Designing a nanobody against a STAS/SEC14 domain-containing protein

Target, a STAS/SEC14 domain-containing protein: MLIQKIPGKMASTWEEDSKAVLDTWETYDVSLDEFKDAILNKGINFIQGRGAVAWIVDSTKAKGVFSQEIQDFIGSDIFPAFVNNGIKYFITIKPEVANLTSLTVSNYAAKAGPAGMKLVDVKSVADAKMWLRENADKK

Starting nanobody, numbered sequentially rather than by an antibody scheme: QLQLVESGGGLVQAGGSMRLSCAASGFSLLNGAGWHRQAPGKQRELVAKIFLFMTIYDDSVKGRFTISRDNTKNTVYLQMNSLKVEDTAVYYCAARVVRGGRGRYYWGQGTQVTVSS

The two are predicted to dock like this:
């Protein structure tokens, strides 16, 4: 289900089967105001009462870089907001992880992540969802 | 006390490989960490940076250098392959610390990388 879209730049979708938000980036060239609106005003607001446990970031097609202002804002504001709203797993999908050919779903490992979340680096969205089905907190 | 401890570096033949390590104590590397380098007579320039779901490389090292992070050891790595004489520089580990919504870099002391022909 589509949560929001910045045309030509990124979209956020709700993945009900995984109780996860999926951000799909095409470019990181966004303003701080666009970023706040997409993630906080729409993303965090959307997940209220939905039992969200994970935020997945698909960067496989992303170009450019976030401004330093946005990077700082993510650390100071976004990650606390994720935790305060029940997010336990922060999952990233990056092109360079594909060179780690020994990585499979059975051996992806959750590591200490930002703000007390678990960080998982995976090769694909399909792998992220399968990992969540097998490893996300069921209690 | 915030500390960055660099290791690796030294002399390597052109075409060779080298791995730099930077371990942090007193703060997390998850808010951004990376490597800068300074060649003689030049300004310090970004080589590679890792921020959670984003990596940034200078164009001169793209495809040859790989930045990675081990969160359990609070350590960032720079794998340098296909080294060139032009890669000779002092390499500095840098970490971003964000307090009160404002970030600043903390810097290591630097490690010399020398690439011989």
């Amino acid at each position: 289900m589509l949560i929001q879209k910045i045309p030509g730049k990124m979209a956020s979708t709700w993945e009900e089967d995984s109780k996860a938000v999926l951000d799909t980036w095409e470019t990181y060239d966004v303003s701080l105001d666009e970023f706040k609106d997409a993630i906080l005003n729409k993303g965090i607001n959307f997940i209220q009462g939905r039992g969200a446990v994970a935020w997945i970031v698909d960067s496989t097609k992303a170009k450019g870089v976030f401004s330093q202002e946005i990077q700082d804002f993510i650390g100071s504001d976004i990650f606390p907001a994720f935790v305060n709203n029940g997010i336990k797993y922060f999952i990233t999908i990056k092109p360079e992880v594909a060179n780690l050919t020994s990585l499979t779903v059975s051996n992806y490992a959750a590591k200490a992540g930002p703000a007390g979340m678990k960080l998982v680096d995976v090769k694909s969205v399909a792998d992220a969802k399968m990992w969540l089905r097998e490893n996300a907190d069921k209690k | 006390q915030l500390q960055l401890v660099e290791s690796g570096g030294g002399l390597v033949q052109a075409g060779g490989s080298m791995r730099l390590s930077c371990a942090a104590s007193g703060f997390s590397l998850l808010n951004g960490a990376g490597w800068h380098r300074q060649a003689p007579g030049k300004q310090r320039e970004l080589v590679a940076k890792i921020f959670l779901f984003m990596t940034i490389y200078d164009d001169s090292v793209k495809g040859r250098f790989t930045i990675s992070r081990d969160n359990t050891k609070n350590t960032v790595y720079l794998q340098m392959n296909s080294l060139k004489v032009e890669d000779t520089a002092v390499y500095y580990c840098a970490a971003r610390v964000v307090r009160g919504g404002r970030g600043r870099y903390y810097w290591g002391q630097g490690t010399q990388v020398t690439v011989s022909s």

All structures and binding effects here are computed, not measured, and may be mistaken.

1. Problem: Should Lys49Glu+Gly101Ser in the binder be considered a gain-of-binding mutant? Solution: No, it is predicted to lose binding heavily. Lys49 in CDR2 hydrogen-bonds to target Gln68 and Gln71, while Gly101 in CDR3 only grazes the surface. The mutant has no reliable placement, perhaps because glutamate cannot donate those bonds, though the serine may also contribute.

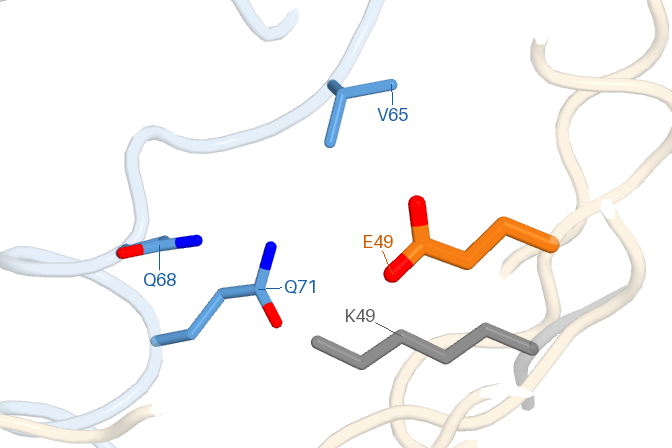
Lys49Glu near target Val65, Gln68 and Gln71, with the old side chain gray, the new one orange and target residues blue. The close-ups each come from a single predicted structure, whose polar contacts are dashed; the description keeps to bonds found in a majority of the models.

2. Problem: Could Ile56Phe+Arg96Tyr boost binding? Solution: No, predicted binding falls sharply. Ile56 in CDR2 rests against target Val65, and Arg96 in CDR3 lies along target Gln68 and forms a salt bridge with Asp72. Tyrosine cannot supply that positive charge, which may explain why no convincing complex emerges.

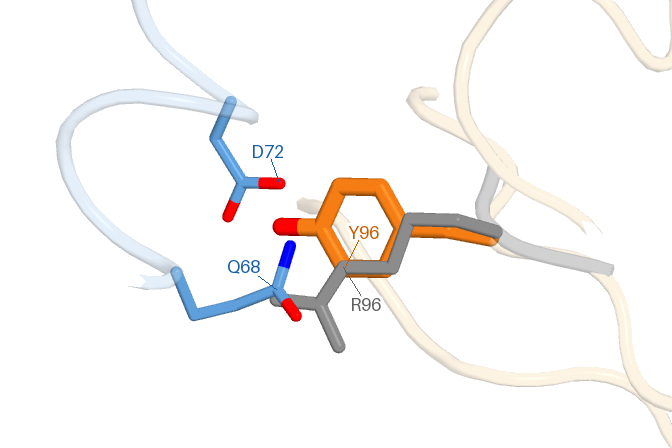
Arg96Tyr overlaid on the parent's pose, beside target Gln68 and Asp72.

3. Problem: Would Met54Ser+Ile56Ser compromise the binder's hold? Solution: Yes, the modelled hold is far weaker. Met54 in CDR2 nestles among target Tyr28, Val65, Phe66 and Gln71, and Ile56 also covers Val65. Two small polar serines probably leave this largely hydrophobic patch uncovered, and the binder's position becomes uncertain.

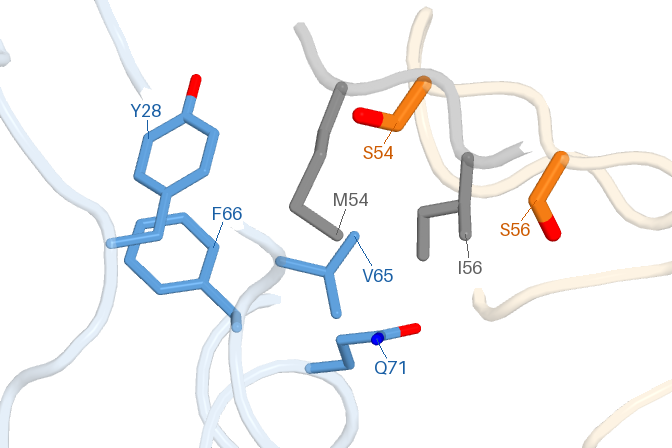
Met54Ser+Ile56Ser with target Tyr28, Val65, Phe66 and Gln71.

4. Problem: Does Leu30Thr+Gly103Tyr leave affinity intact? Solution: No, predicted affinity drops steeply. Leu30 in CDR1 contacts target Gly113 and Pro114, while Gly103 in CDR3 skims target Asp72. Threonine offers less hydrophobic surface and tyrosine may crowd the loop, but without a dependable pose neither explanation is secure.

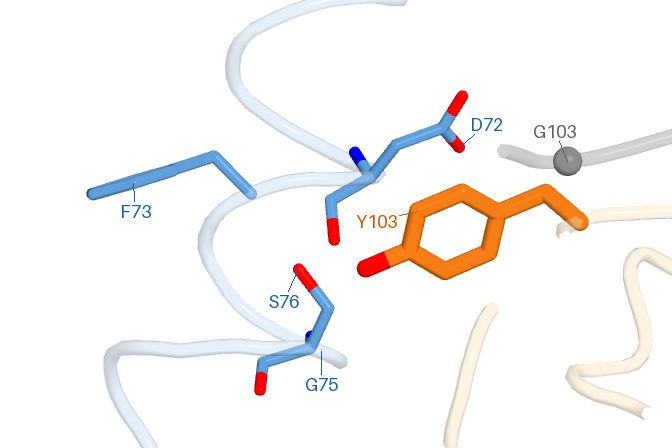
Gly103Tyr overlaid on the parent's pose, near target Asp72, Phe73, Gly75 and Ser76.

5. Problem: Is binding impaired by Leu52Trp+Met54Val? Solution: Yes, it is predicted to be impaired, though less severely than in the earlier mutants. Leu52 in CDR2 fits against target Phe79, Phe90 and Pro114, and a backbone hydrogen bond links it to Lys94. Tryptophan may be too bulky there, and valine too short to replace methionine. The mutant finds no clear position, and the starting nanobody remains the parent sequence.

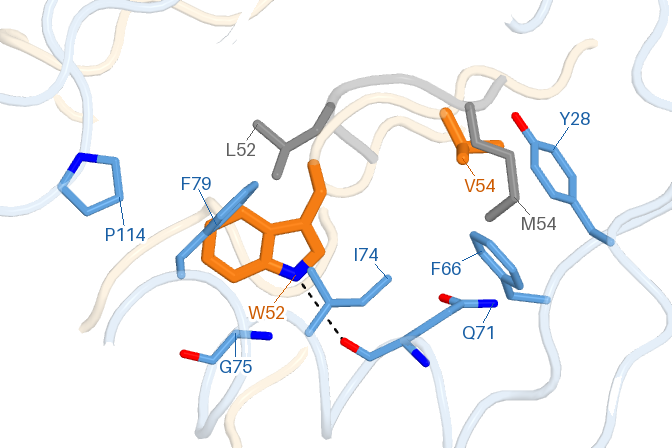
Leu52Trp+Met54Val among target Tyr28, Phe66, Phe79 and Pro114.

6. Problem: Is binding gained or reduced with Asn31Phe+Met54Tyr? Solution: Gained, by a large predicted margin. Asn31 in CDR1 hardly reaches target Gly75, whereas Phe31 lies against Gly75, Phe79 and Pro114. Tyr54 keeps only target Val65 among methionine's partners. Elsewhere, binder Leu30 loses target Gly113 and binder Phe53 loses target Val57. Burying a ring on a nonpolar patch plausibly drives the gain, although neither change is tested alone. Both enter the parent sequence.

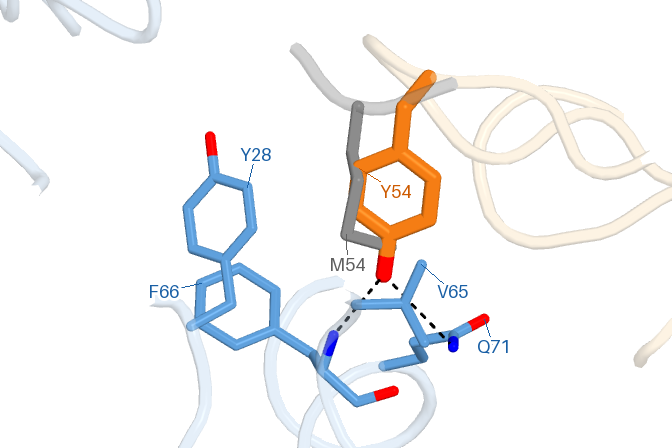
Met54Tyr with target Tyr28, Val65, Phe66 and Gln71.

7. Problem: Should Leu30Gly+Tyr54Met be considered a gain-of-binding mutant? Solution: No, the computed loss is large. Leu30 now contacts target Pro114 and Leu119, and Tyr54 contacts target Val65, but the mutant cannot be placed with confidence. Methionine sits comfortably at position 54 in the starting complex, so suspicion falls on glycine, which removes a hydrophobic side chain and may loosen CDR1.

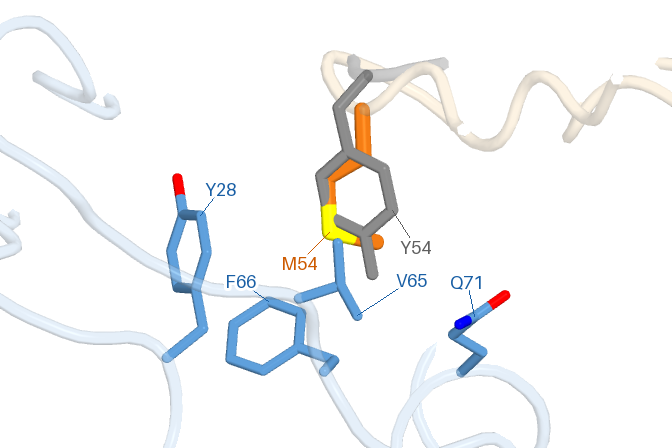
Tyr54Met with target Tyr28, Val65, Phe66 and Gln71.

8. Problem: Could Phe53Asp+Ile56Leu boost binding? Solution: No, it is expected to reduce binding greatly. Phe53 in CDR2 leans on target Thr92, and Ile56 on target Val65. No trustworthy pose survives. Leucine is a mild substitute, so trading an aromatic ring for a charge that is costly to bury seems the likelier cause.

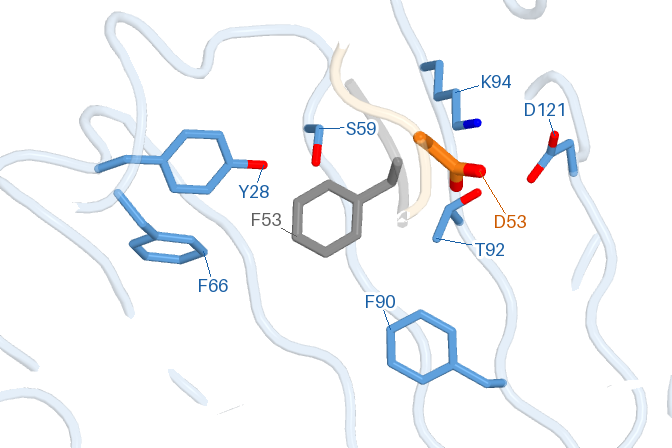
Phe53Asp overlaid on the parent's pose, near target Phe90, Thr92, Lys94 and Asp121.

9. Problem: Would Phe51Tyr+Arg96Gln compromise the binder's hold? Solution: Yes, severely, according to the prediction. Phe51 in CDR2 presses against target Gln71 and Ile74, on the helix where binder Arg96 meets Gln68 and Asp72. Neutral glutamine cannot keep the salt bridge, and the added hydroxyl may lack a partner. Either could account for the ill-defined complex.

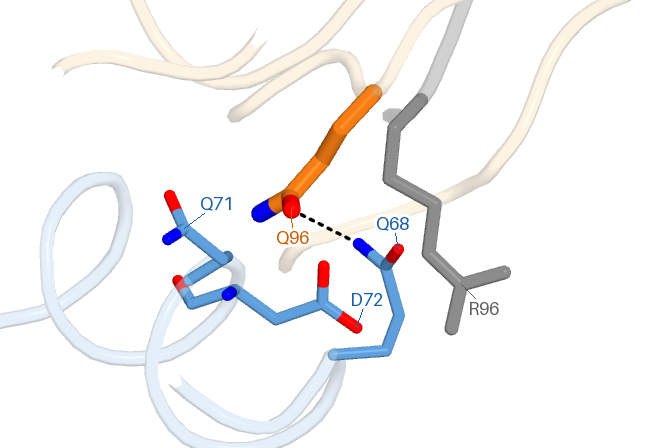
Arg96Gln beside target Gln68, Gln71 and Asp72.

10. Problem: Does Phe31Trp+Arg96Ser leave affinity intact? Solution: No, modelled affinity is far lower. Phe31 covers target Gly75, Phe79 and Pro114, and Arg96 pairs with target Asp72. The mutant's contacts are unresolved. Losing the charge could be enough, so this says little about whether tryptophan fits.

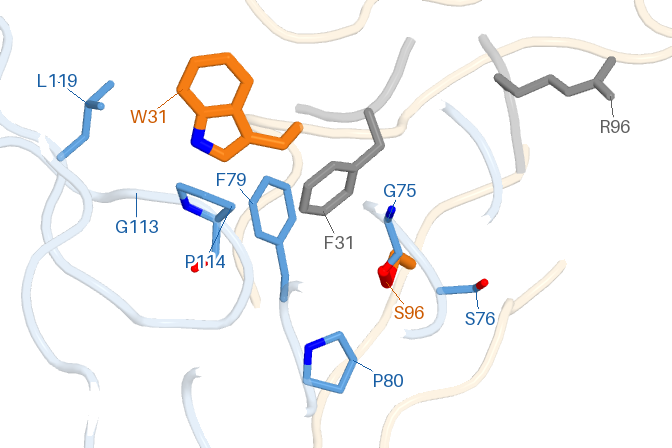
Phe31Trp+Arg96Ser with target Gly75, Phe79, Pro114 and Leu119.

11. Problem: Is binding impaired by Val98Ala+Tyr105Asp? Solution: Not at all; predicted binding is enhanced. In CDR3, Val98 contacts target Asp72 and Ser76, while Ala98 keeps only Asp72. Tyr105 brushes target Gln68, and Asp105 has no lasting contact. The gains appear elsewhere: binder Tyr54 leaves target Val65 to hydrogen-bond with Ser59 and rest on Lys94, and binder Gly101 gains a backbone hydrogen bond to target Ser76. Smaller side chains may let the loops settle differently. Both changes join the parent sequence.

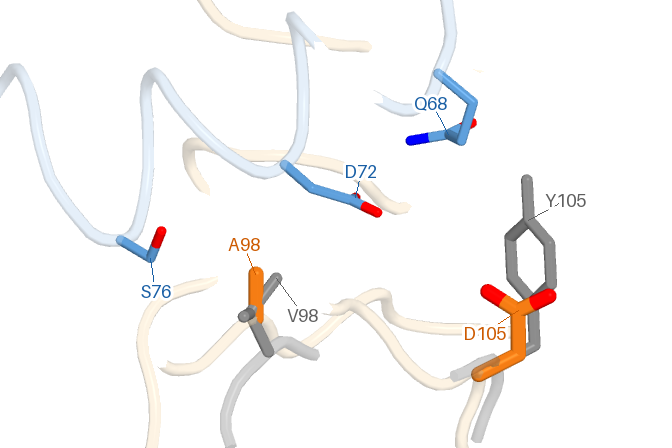
Val98Ala+Tyr105Asp with target Gln68, Asp72 and Ser76.

12. Problem: Is binding gained or reduced with Arg96Glu+Gly100Met? Solution: Reduced, and the predicted drop is large. Arg96 still bridges to target Asp72, while Gly100 in CDR3 lies at the fringe of target Ser76 and Asp77. Glutamate would bring like charges together, a plausible reason why the binder finds no definite seat, though methionine could also disturb the loop.

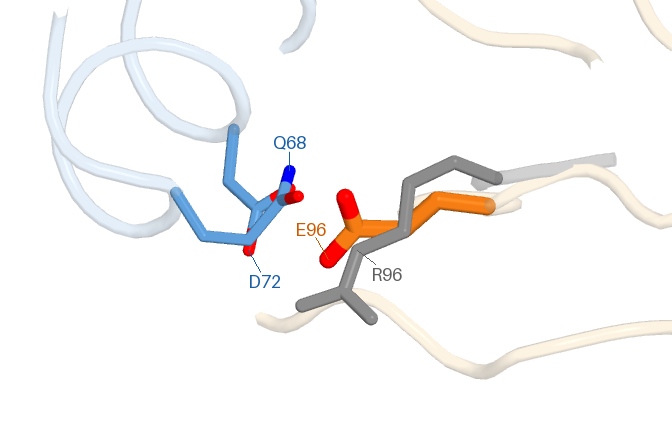
Arg96Glu overlaid on the parent's pose, beside target Gln68 and Asp72.

13. Problem: Should Phe53Tyr+Arg96Lys be considered a gain-of-binding mutant? Solution: No, computed binding is much weaker. Phe53 is now surrounded by target Thr92, Lys94, Lys111, Leu119, Val120 and Asp121, perhaps leaving no room for a hydroxyl. Lysine keeps the charge facing target Asp72 but lacks arginine's reach and forked hydrogen-bonding tip. Though both changes are conservative, together they leave no credible pose.

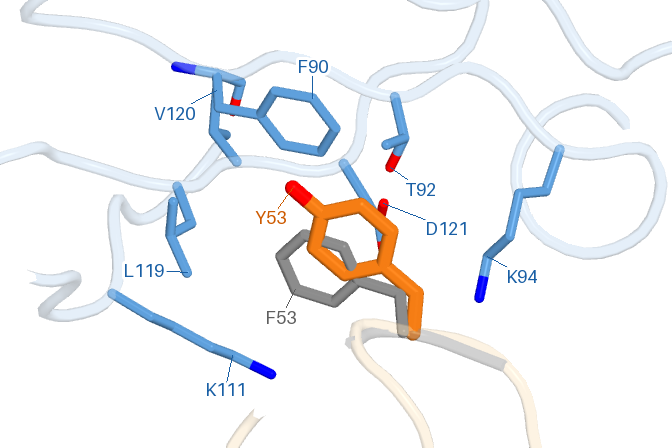
Phe53Tyr overlaid on the parent's pose, among target Thr92, Lys94, Leu119 and Asp121.

14. Problem: Could Phe51Gln+Arg99Gln boost binding? Solution: No, a steep decline is predicted. Phe51 sits on target Gln71 and Ile74, whereas Arg99 in CDR3 scarcely meets target Ser76. The mutant's placement is doubtful, more probably because glutamine cannot replace the ring's hydrophobic packing than because the peripheral arginine is gone.

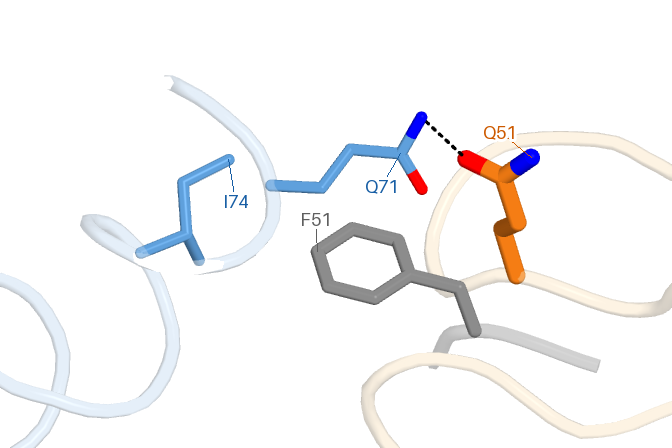
Phe51Gln beside target Gln71 and Ile74.

15. Problem: Would Lys49Thr+Arg96Asn compromise the binder's hold? Solution: Yes, the hold is expected to weaken drastically. Lys49 and Arg96 together bond with target Gln68, Gln71 and Asp72. Their short, neutral replacements probably cannot span the gap to this helix, and no well-defined complex results.

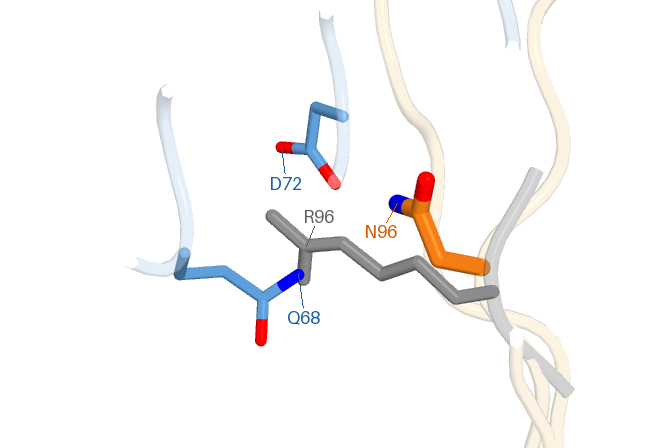
Arg96Asn overlaid on the parent's pose, beside target Gln68 and Asp72.

The best design carries Asn31Phe+Met54Tyr+Val98Ala+Tyr105Asp. It is predicted to bind far better than the start, with moderate confidence in its interface.

Final sequence: QLQLVESGGGLVQAGGSMRLSCAASGFSLLFGAGWHRQAPGKQRELVAKIFLFYTIYDDSVKGRFTISRDNTKNTVYLQMNSLKVEDTAVYYCAARVARGGRGRDYWGQGTQVTVSS

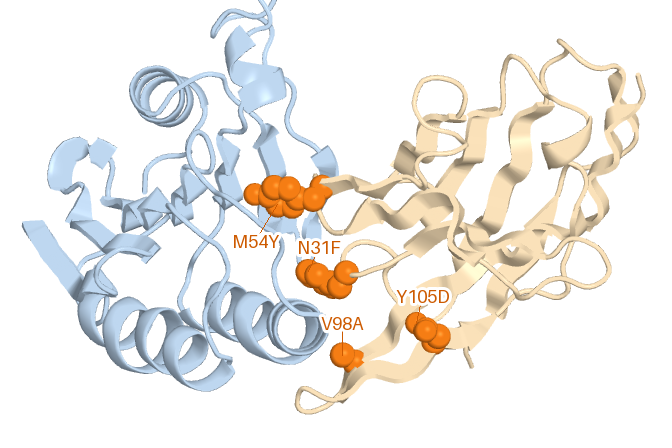
The whole final complex, with the target pale blue, the binder pale orange and side chains that differ from the start as orange spheres.

The predictions favor a hydrophobic core of binder residues: Leu30 and Phe31 around target Pro114, Phe51 on target Ile74, Leu52 against target Phe79 and Phe90, and Phe53 on the target strands bearing Thr92 and Leu119. Beside this core they favor long, positive side chains, with binder Lys49 reaching target Gln68 and Gln71 and binder Arg96 pairing with target Asp72. Binder position 54 suits tyrosine, which in the final model hydrogen-bonds to target Tyr28 and Ser59. Small residues at binder positions 98, 101 and 103 appear to let the CDR3 backbone approach target Asp72 and Ser76.

The predictions argue against shrinking or enlarging those core residues, making them polar, or replacing Lys49 or Arg96. Every mutant lacking Arg96 fares far worse, even with lysine in its place. Because all changes come in pairs, each single-position preference remains an inference.